# Editing a nanobody against a Janibacter hoylei hydrolase

The target was an alpha/beta family hydrolase from Janibacter hoylei, possibly a single domain of it.

Target sequence: MGAARGLGCRAGSRWRWGAAGVLALSFPLIPPGKGEEASRIHELVPPVEAGLPVQVVQGARDAFGSPAKVLSRLRRELGDRADEVLAEQVRVDEAPGTHSFTDGDAVAAAVVDFWAPGP

Starting nanobody, numbered sequentially rather than by an antibody scheme: QVKLEESGGGSVQTGGSLRLTCAASGRTFRLYDMGWFRQAPGKEREFVSGIRRSGGTIGYADSVKGRFTISRDNAKNTVDLQMNSLKPEDTAIYYCAATLINIISGPDELFEYWGQGTQVTVSS

Computed backbone of the complex, before any changes:
């Protein structure tokens, strides 16, 4: 899995749909057995350029792409502004596991931490 | 981008203390999680301790818990490792490291930028 998603939010006693962002769980950066030409990093660029929040949660040993590999490809796309974007708008999280997470509670906590309203 | 420079290494007798400092350059230091690693002669580099950009601890290696304390000062762009009750097995080159990856499980292999290292030697 690893698809980009929009998010809805609830306000008061009814649902409200607004601008959202991208949550990618186990983003399939480069399929196993393929090279850089098969990289899908470009799919994350439009939401970043639109100013949307983006969270990528990758298993430490994910054969499609480690957290470090996803980060390095995002840096390549973002150039000189990468540090600020990758600290504020976009977050790459490392989680235990491969393409399948081994600690779902830890992943859920990381998602809540990123998407929860600030203080 | 950050550049990292370690200082505070040296020689000390068993039971002594040292304080290592990692000075970071660049405007983006506060955005990074930071760590200390060490490598003894003939051994693989190992995680010692880490600290999140928020100031929370990533953790300590079991071999140093209770003796070492990591801290950071975003105003000075520094990360310190206070090392107390030093033992000969703490002898190593100590490296400062930085990453933008938010680490959930374990810190190994996730750090992007590394200092040159500072030698710590603990004599009996």
């Amino acid at each position: 899995m690893g698809a980009a998603r929009g998010l809805g939010c609830r306000a008061g006693s009814r649902w409200r749909w607004g601008a959202a962002g991208v949550l990618a769980l186990s983003f399939p950066l480069i399929p196993p057995g393929k090279g850089e030409e098969a990289s899908r990093i470009h799919e994350l660029v439009p939401p970043v350029e639109a100013g949307l929040p983006v969270q990528v949660v990758q298993g430490a040993r994910d054969a499609f792409g480690s957290p470090a590999k996803v980060l390095s490809r995002l840096r390549r796309e973002l150039g000189d502004r990468a540090d600020e974007v990758l600290a504020e708008q976009v977050r790459v999280d490392e989680a235990p596991g491969t393409h399948s997470f081994t600690d779902g509670d830890a992943v859920a906590a990381a998602v809540v931490d990123f998407w929860a309203p600030g203080p | 981008q950050v550049k990292l420079e370690e200082s505070g290494g040296g020689s000390v007798q068993t039971g002594g203390s040292l304080r290592l400092t990692c000075a970071a350059s660049g405007r983006t230091f506060r955005l990074y999680d930071m760590g200390w690693f060490r490598q003894a002669p003939g051994k693989e580099r190992e995680f010692v301790s880490g600290i999140r950009r928020s100031g929370g601890t990533i953790g300590y290696a079991d071999s140093v818990k209770g003796r070492f304390t990591i801290s950071r000062d975003n105003a000075k762009n520094t990360v310190d490792l206070q090392m107390n009750s030093l033992k000969p097995e703490d002898t190593a080159i100590y490296y400062c490291a930085a990453t933008l990856i938010n680490i959930i499980s374990g810190p190994d292999e996730l750090f992007e930028y590394w200092g040159q290292g500072t030698q710590v030697t603990v004599s009996s």

All structures, and the effect of every edit on binding, were inferred from computer predictions rather than measured.

## CDR3 at the target's strand, CDR1 at its helix

The first trial was S105W in CDR3, and honestly, the prediction looked like a large step backward. The binder's S105 had hydrogen-bonded to the target's E94 through both backbone and side chain, and had rested against the target's P96. With tryptophan there, the model could not place the binder reliably. A large ring probably could not stand in for a small hydroxyl so close to the target, and the starting design remained the incumbent.

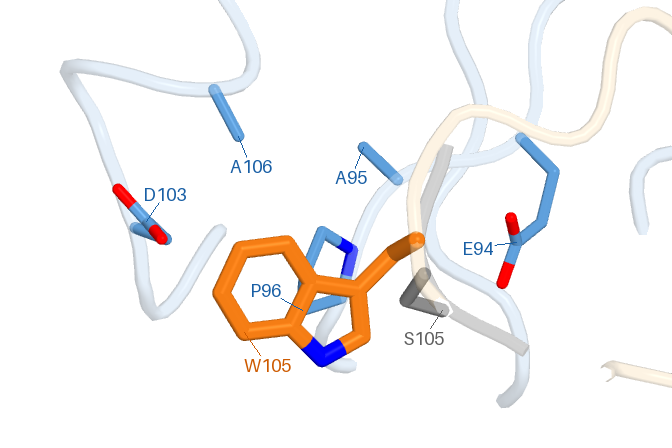
S105W near target residues E94, A95 and P96, with the old side chain in gray, the new one in orange and the target's residues in blue. Dashes in these pictures mark polar contacts in a single prediction; the text follows the consensus of the predictions, so the two can differ.

The second trial, N102R, probably impaired binding, and by a wide predicted margin. The binder's N102 had lain against R91 and D93 on a target strand, hydrogen-bonding to D93 while its backbone paired with those of V92 and E94. The arginine variant gave no dependable complex, so there were no new contacts to explain the loss in this background. The edit was discarded.

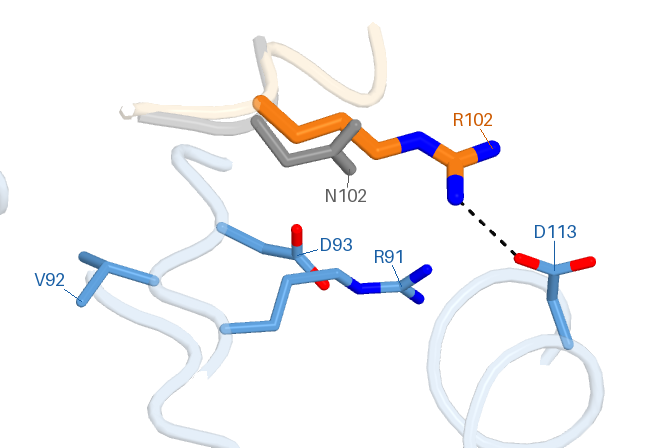
N102R with target residues R91, V92, D93 and D113.

When L31S was introduced into CDR1 in the third trial, the computed verdict was improvement. Leucine had touched E84 and A87 on a target helix. Serine kept the contact with A87 and added a hydrogen bond to its backbone. Nearby, the binder's T28 settled against E84 and A87, and its L100 reached A87, while T28 lost its hydrogen bond to the target's D83 and Y32 lost its bonds to R75 and D83. The smaller, polar residue seems to have let the loop sit more favorably on the helix. This variant became the incumbent.

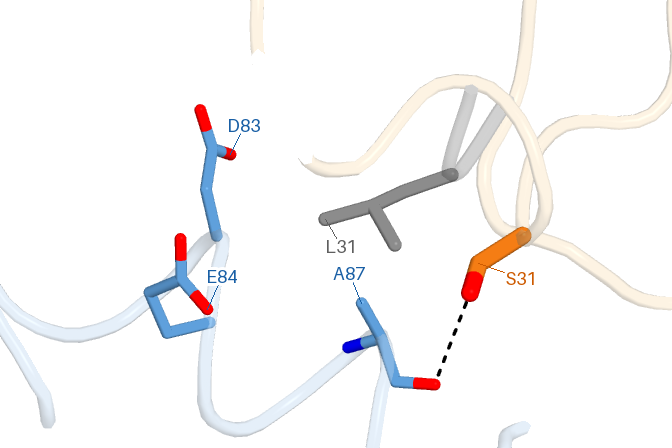
L31S with target residues D83, E84 and A87.

The fourth trial repeated N102R, now alongside S31, and predicted binding was again sharply reduced. Asparagine had held the same contacts with the target's strand as before, and arginine again left the binder's position uncertain. The change in CDR1 had not made room for this edit, and N102 stayed.

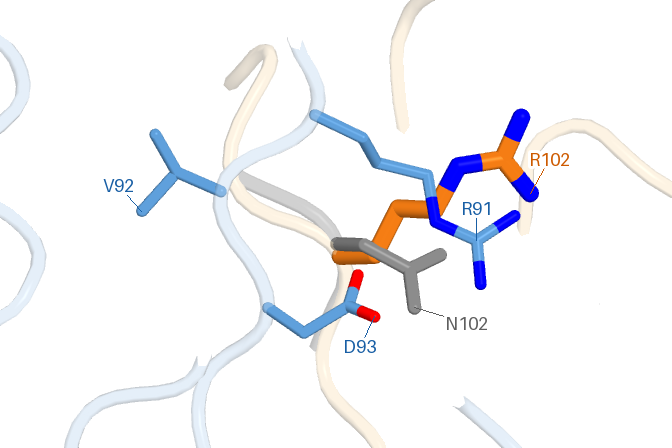
N102R with target residues R91, V92 and D93.

The S31L+I101R+D108K variant of the fifth trial was one to drop, with far weaker predicted binding and no trustworthy complex. It undid the serine that bonded to the target's A87, and it reversed the charge of the binder's D108, which had no stable contact with the target. It also put arginine in place of I101, which had nestled against the target's P67, A68, L71 and E94. A charge on that largely nonpolar patch could be costly, but the trial could not assign blame to any one edit.

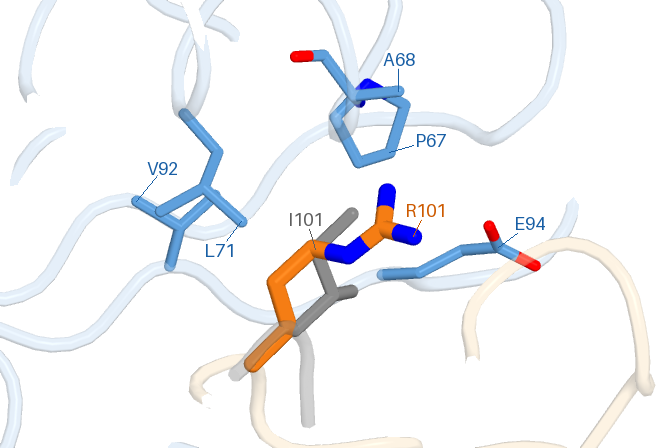
I101R with target residues P67, A68, L71, V92 and E94.

Modeling of the sixth trial suggested that, upon N102E, the binder lost much of its affinity. Glutamate preserved the backbone pairing with the target's V92 and E94 and still lay against R91 and D93, but the hydrogen bond to D93 disappeared, as did the contact between the binder's T28 and the target's E84. A negative charge beside D93 was a plausible cause, despite the positive R91 nearby. Intact backbone pairing was evidently not enough, and the incumbent stood.

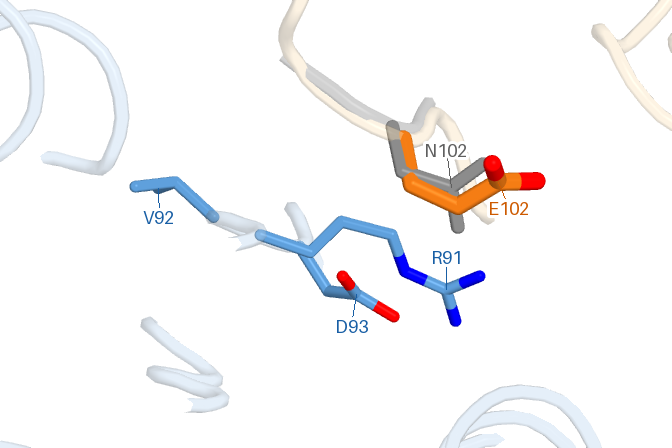
N102E with target residues R91, V92 and D93.

## Around the helix bearing D83 and A87

The seventh trial was R27N in CDR1, and frankly, the prediction looked like a wash. In the incumbent, the binder's R27 formed a salt bridge with the target's E84. Asparagine made no lasting contact, and the neighboring T28 also came away from E84. The salt bridge apparently contributed little, as is common for charged pairs exposed to water. With nothing gained, R27 was retained.

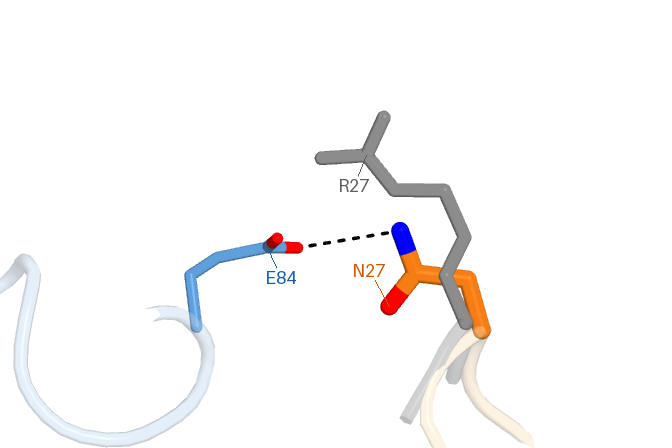
R27N with target residue E84.

T28Y, the eighth trial, probably improved binding, according to the model. Threonine had touched the target's E84 and A87, whereas tyrosine spread across D83, E84, A87 and E88. An aromatic ring can cover both an alanine and the nonpolar stems of acidic side chains, which may be why it suited this helix. The binder's R27 lost its salt bridge to E84, a loss the previous trial had shown to be tolerable. The new incumbent carried T28Y+L31S.

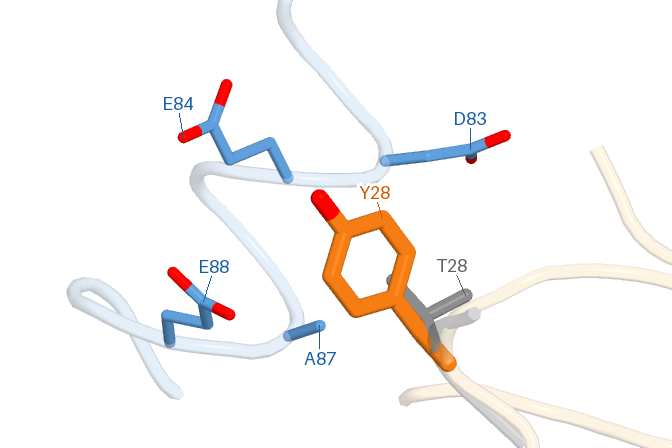
T28Y with target residues D83, E84, A87 and E88.

With L100M introduced into CDR3 in the ninth trial, the predicted verdict was improvement. Leucine had contacted the target's L86 and A87, and methionine contacted only L86. The binder's Y113 came to rest against the target's R75, but Y28 lost touch with E88, S31 lost its hydrogen bond to A87, and N102 lost its bond to D93. These contacts did not explain the gain, although a flexible, unbranched side chain may have fitted better against L86. M100 joined the incumbent.

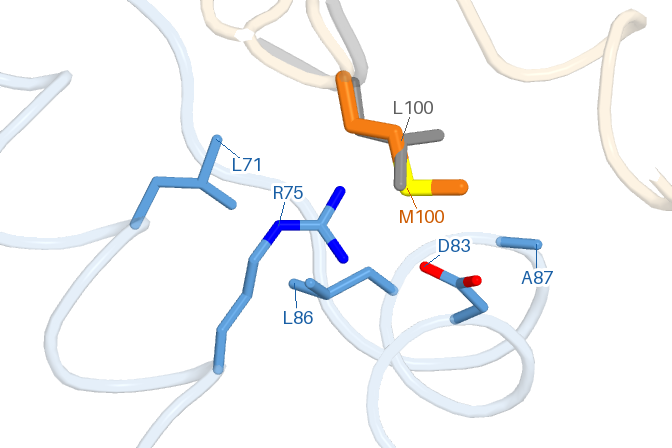
L100M with target residues L71, R75, D83, L86 and A87.

## CDR3 around E94 and the flanking contacts

The tenth trial tested I103L, after which predicted binding was, tentatively, reduced. Isoleucine at this CDR3 position only grazed the target's E94, and leucine did the same, so the contacts offered no explanation. Isoleucine branches close to the backbone and favors an extended chain, which might have helped its neighbors line up with the target's strand. I103 was kept.

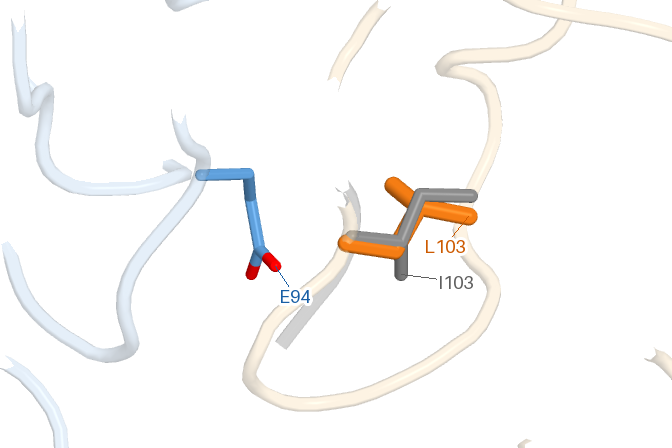
I103L with target residue E94.

The Y28S+S31T+S105A variant of the eleventh trial was one to discard, as it was predicted to bind far worse. S28 gave up tyrosine's hold on the target's D83, E84 and A87, while T31 still touched A87. A105 stayed against the target's P96 but lost serine's hydrogen bonds to E94. The binder's I104 also lost a backbone hydrogen bond to E94 while picking up contacts with the target's D93, A106 and A110, and the binder's Y113 left R75. Both the helix and the strand contacts had been disturbed, so no single edit could be held responsible.

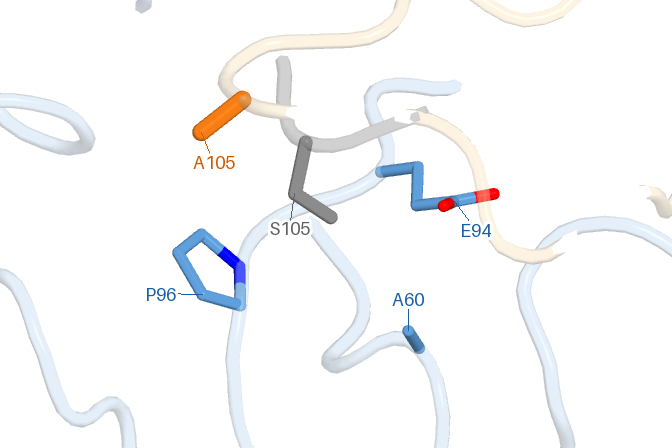
S105A with target residues A60, E94 and P96.

In the twelfth trial, modeling suggested that I103Y cost the binder affinity. Tyrosine made fuller contact with the target's E94 than isoleucine had, and hydrogen bonds returned from the binder's Y32 to R75 and D83 and from its N102 to D93. However, the binder's I101 lost contact with E94, and I104 and S105 lost backbone hydrogen bonds to it. As with leucine, replacing isoleucine may have disfavored the loop shape that suited the strand. The incumbent was unchanged.

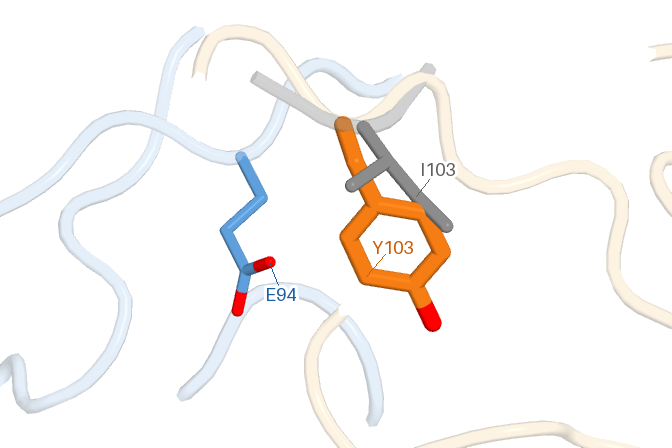
I103Y with target residue E94.

The thirteenth trial was Y28W, which honestly looked like a draw in the prediction. Tryptophan covered the target's D83, E84 and A87 as tyrosine did, and extended to E88. The extra reach brought no clear benefit, suggesting that either ring covered the useful part of the helix. Y28 stayed.

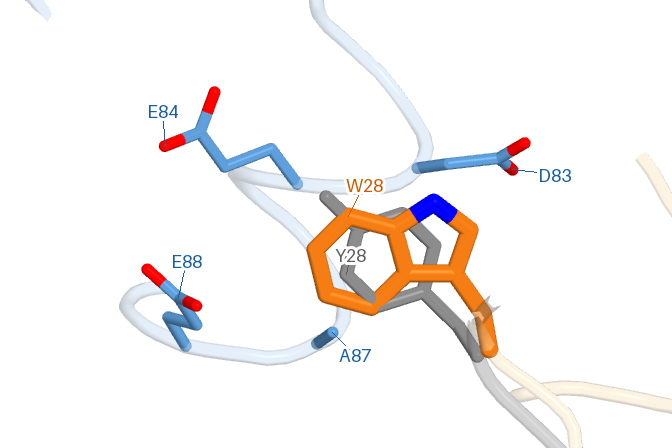
Y28W with target residues D83, E84, A87 and E88.

Y113K, the fourteenth trial, probably made little difference to modeled binding. The binder's Y113, at the end of CDR3, had leaned on the target's R75, whereas lysine found no steady partner. The binder's E112 also lost contact with L71, while M100 gained contact with A87. The tyrosine's contact appeared dispensable, but the edit offered no advantage and was not adopted.

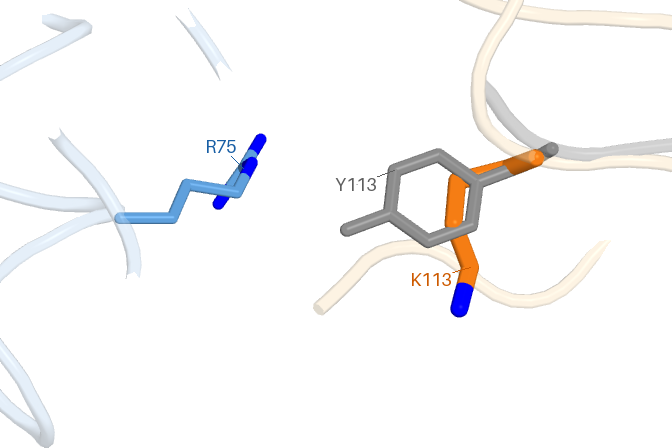
Y113K with target residue R75.

When Y28V was introduced in the fifteenth trial, the computed verdict was impairment. Valine touched the target's D83 and A87 but no longer reached E84, and a regained hydrogen bond from the binder's Y32 to R75 did not compensate. Together with the results for threonine and tryptophan, this suggested that position 28 benefited from a broad ring more than from a short, branched side chain. The incumbent kept its tyrosine.

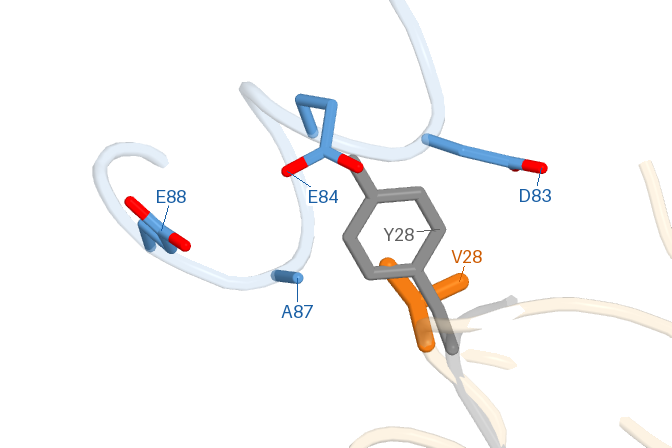
Y28V with target residues D83, E84, A87 and E88.

The sixteenth trial tested I104S, and predicted binding was, tentatively, unchanged. Serine retained isoleucine's backbone hydrogen bonds and contact with the target's E94 but no longer touched A95. The binder's I101 also lost contact with E94, and S105 with P96. Position 104 seemed to contribute more through its backbone than through its side chain. I104 remained in the incumbent.

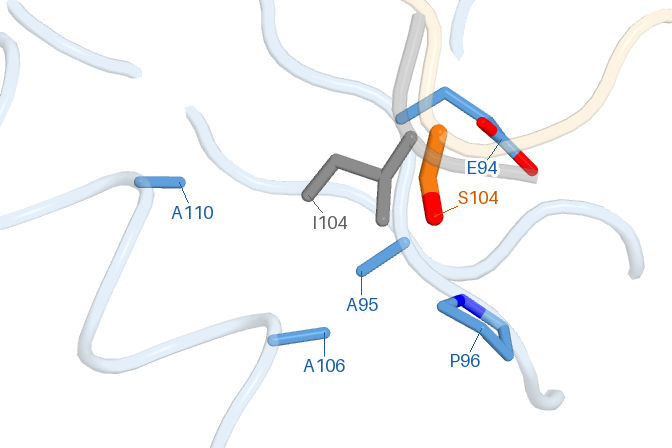
I104S with target residues E94, A95, P96, A106 and A110.

The I101L+N102R+P107D variant of the seventeenth trial was a keeper, predicted to bind the target better. L101 stayed on the target's P67, A68 and L71 and exchanged contact with E94 for V92. R102 kept the backbone pairing with V92 and E94, lay against R91 and D93, and reached the target's D113 to form a salt bridge. Like the proline it replaced, D107 made no persistent contact. Elsewhere, the binder's M100 regained A87, I104 lost its pairing with the E94 backbone, S105 left P96, and L110 left P67. Both R102 and the binder's R53 sat close to the like-charged R91 of the target.

N102R alone had fared very badly in two earlier backgrounds. Its companion edits, or the Y28 and M100 acquired since, may have allowed arginine to reach D113, but no variant separated these possibilities. All three edits were carried forward together.

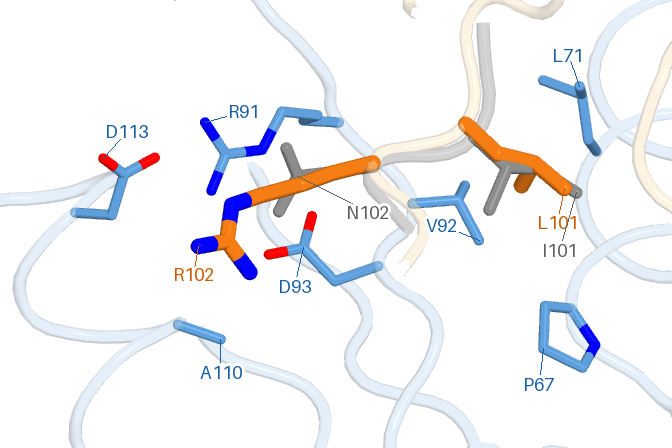
N102R and I101L with target residues P67, L71, R91, V92, D93 and D113.

## What the target wants from a binder

The best design carried T28Y+L31S+L100M+I101L+N102R+P107D. It was predicted to bind far better than the starting nanobody, with a confidently modeled interface.

Final sequence: QVKLEESGGGSVQTGGSLRLTCAASGRYFRSYDMGWFRQAPGKEREFVSGIRRSGGTIGYADSVKGRFTISRDNAKNTVDLQMNSLKPEDTAIYYCAATMLRIISGDDELFEYWGQGTQVTVSS

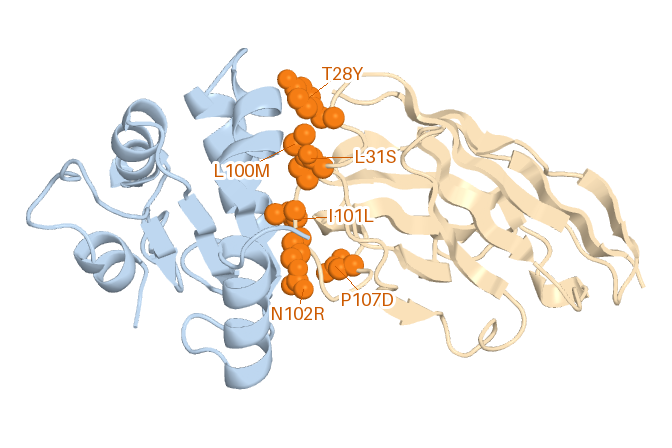
The final complex, with the target in pale blue, the binder in pale orange and the side chains that differ from the start as orange spheres.

On the target's helix from D83 to E88, the predictions favored an aromatic residue at binder position 28, serine over leucine at 31, and methionine over leucine at 100, against the target's L86. The neighboring patch of P67, A68 and L71 was covered by an aliphatic residue at binder position 101 in every incumbent. A salt bridge from the binder's E112 to the target's R75 was present at both start and finish, though that position was never edited.

Along the target's strand, the predictions favored a CDR3 that paired its backbone with V92 and E94 at position 102, kept isoleucine at 103, and offered E94 a small hydrogen-bonding serine at 105. Position 102 suited asparagine, or arginine in the one combination where it reached the target's D113. Binder positions 27, 104 and 113 each tolerated the substitution tried.

The predictions argued against a short side chain at binder position 28, glutamate at 102, leucine or tyrosine at 103, and a bulky ring at 105. Arginine at 101 was suspect, though tested only with other edits, and arginine at 102 should not be expected to help outside the combination in which it was favored.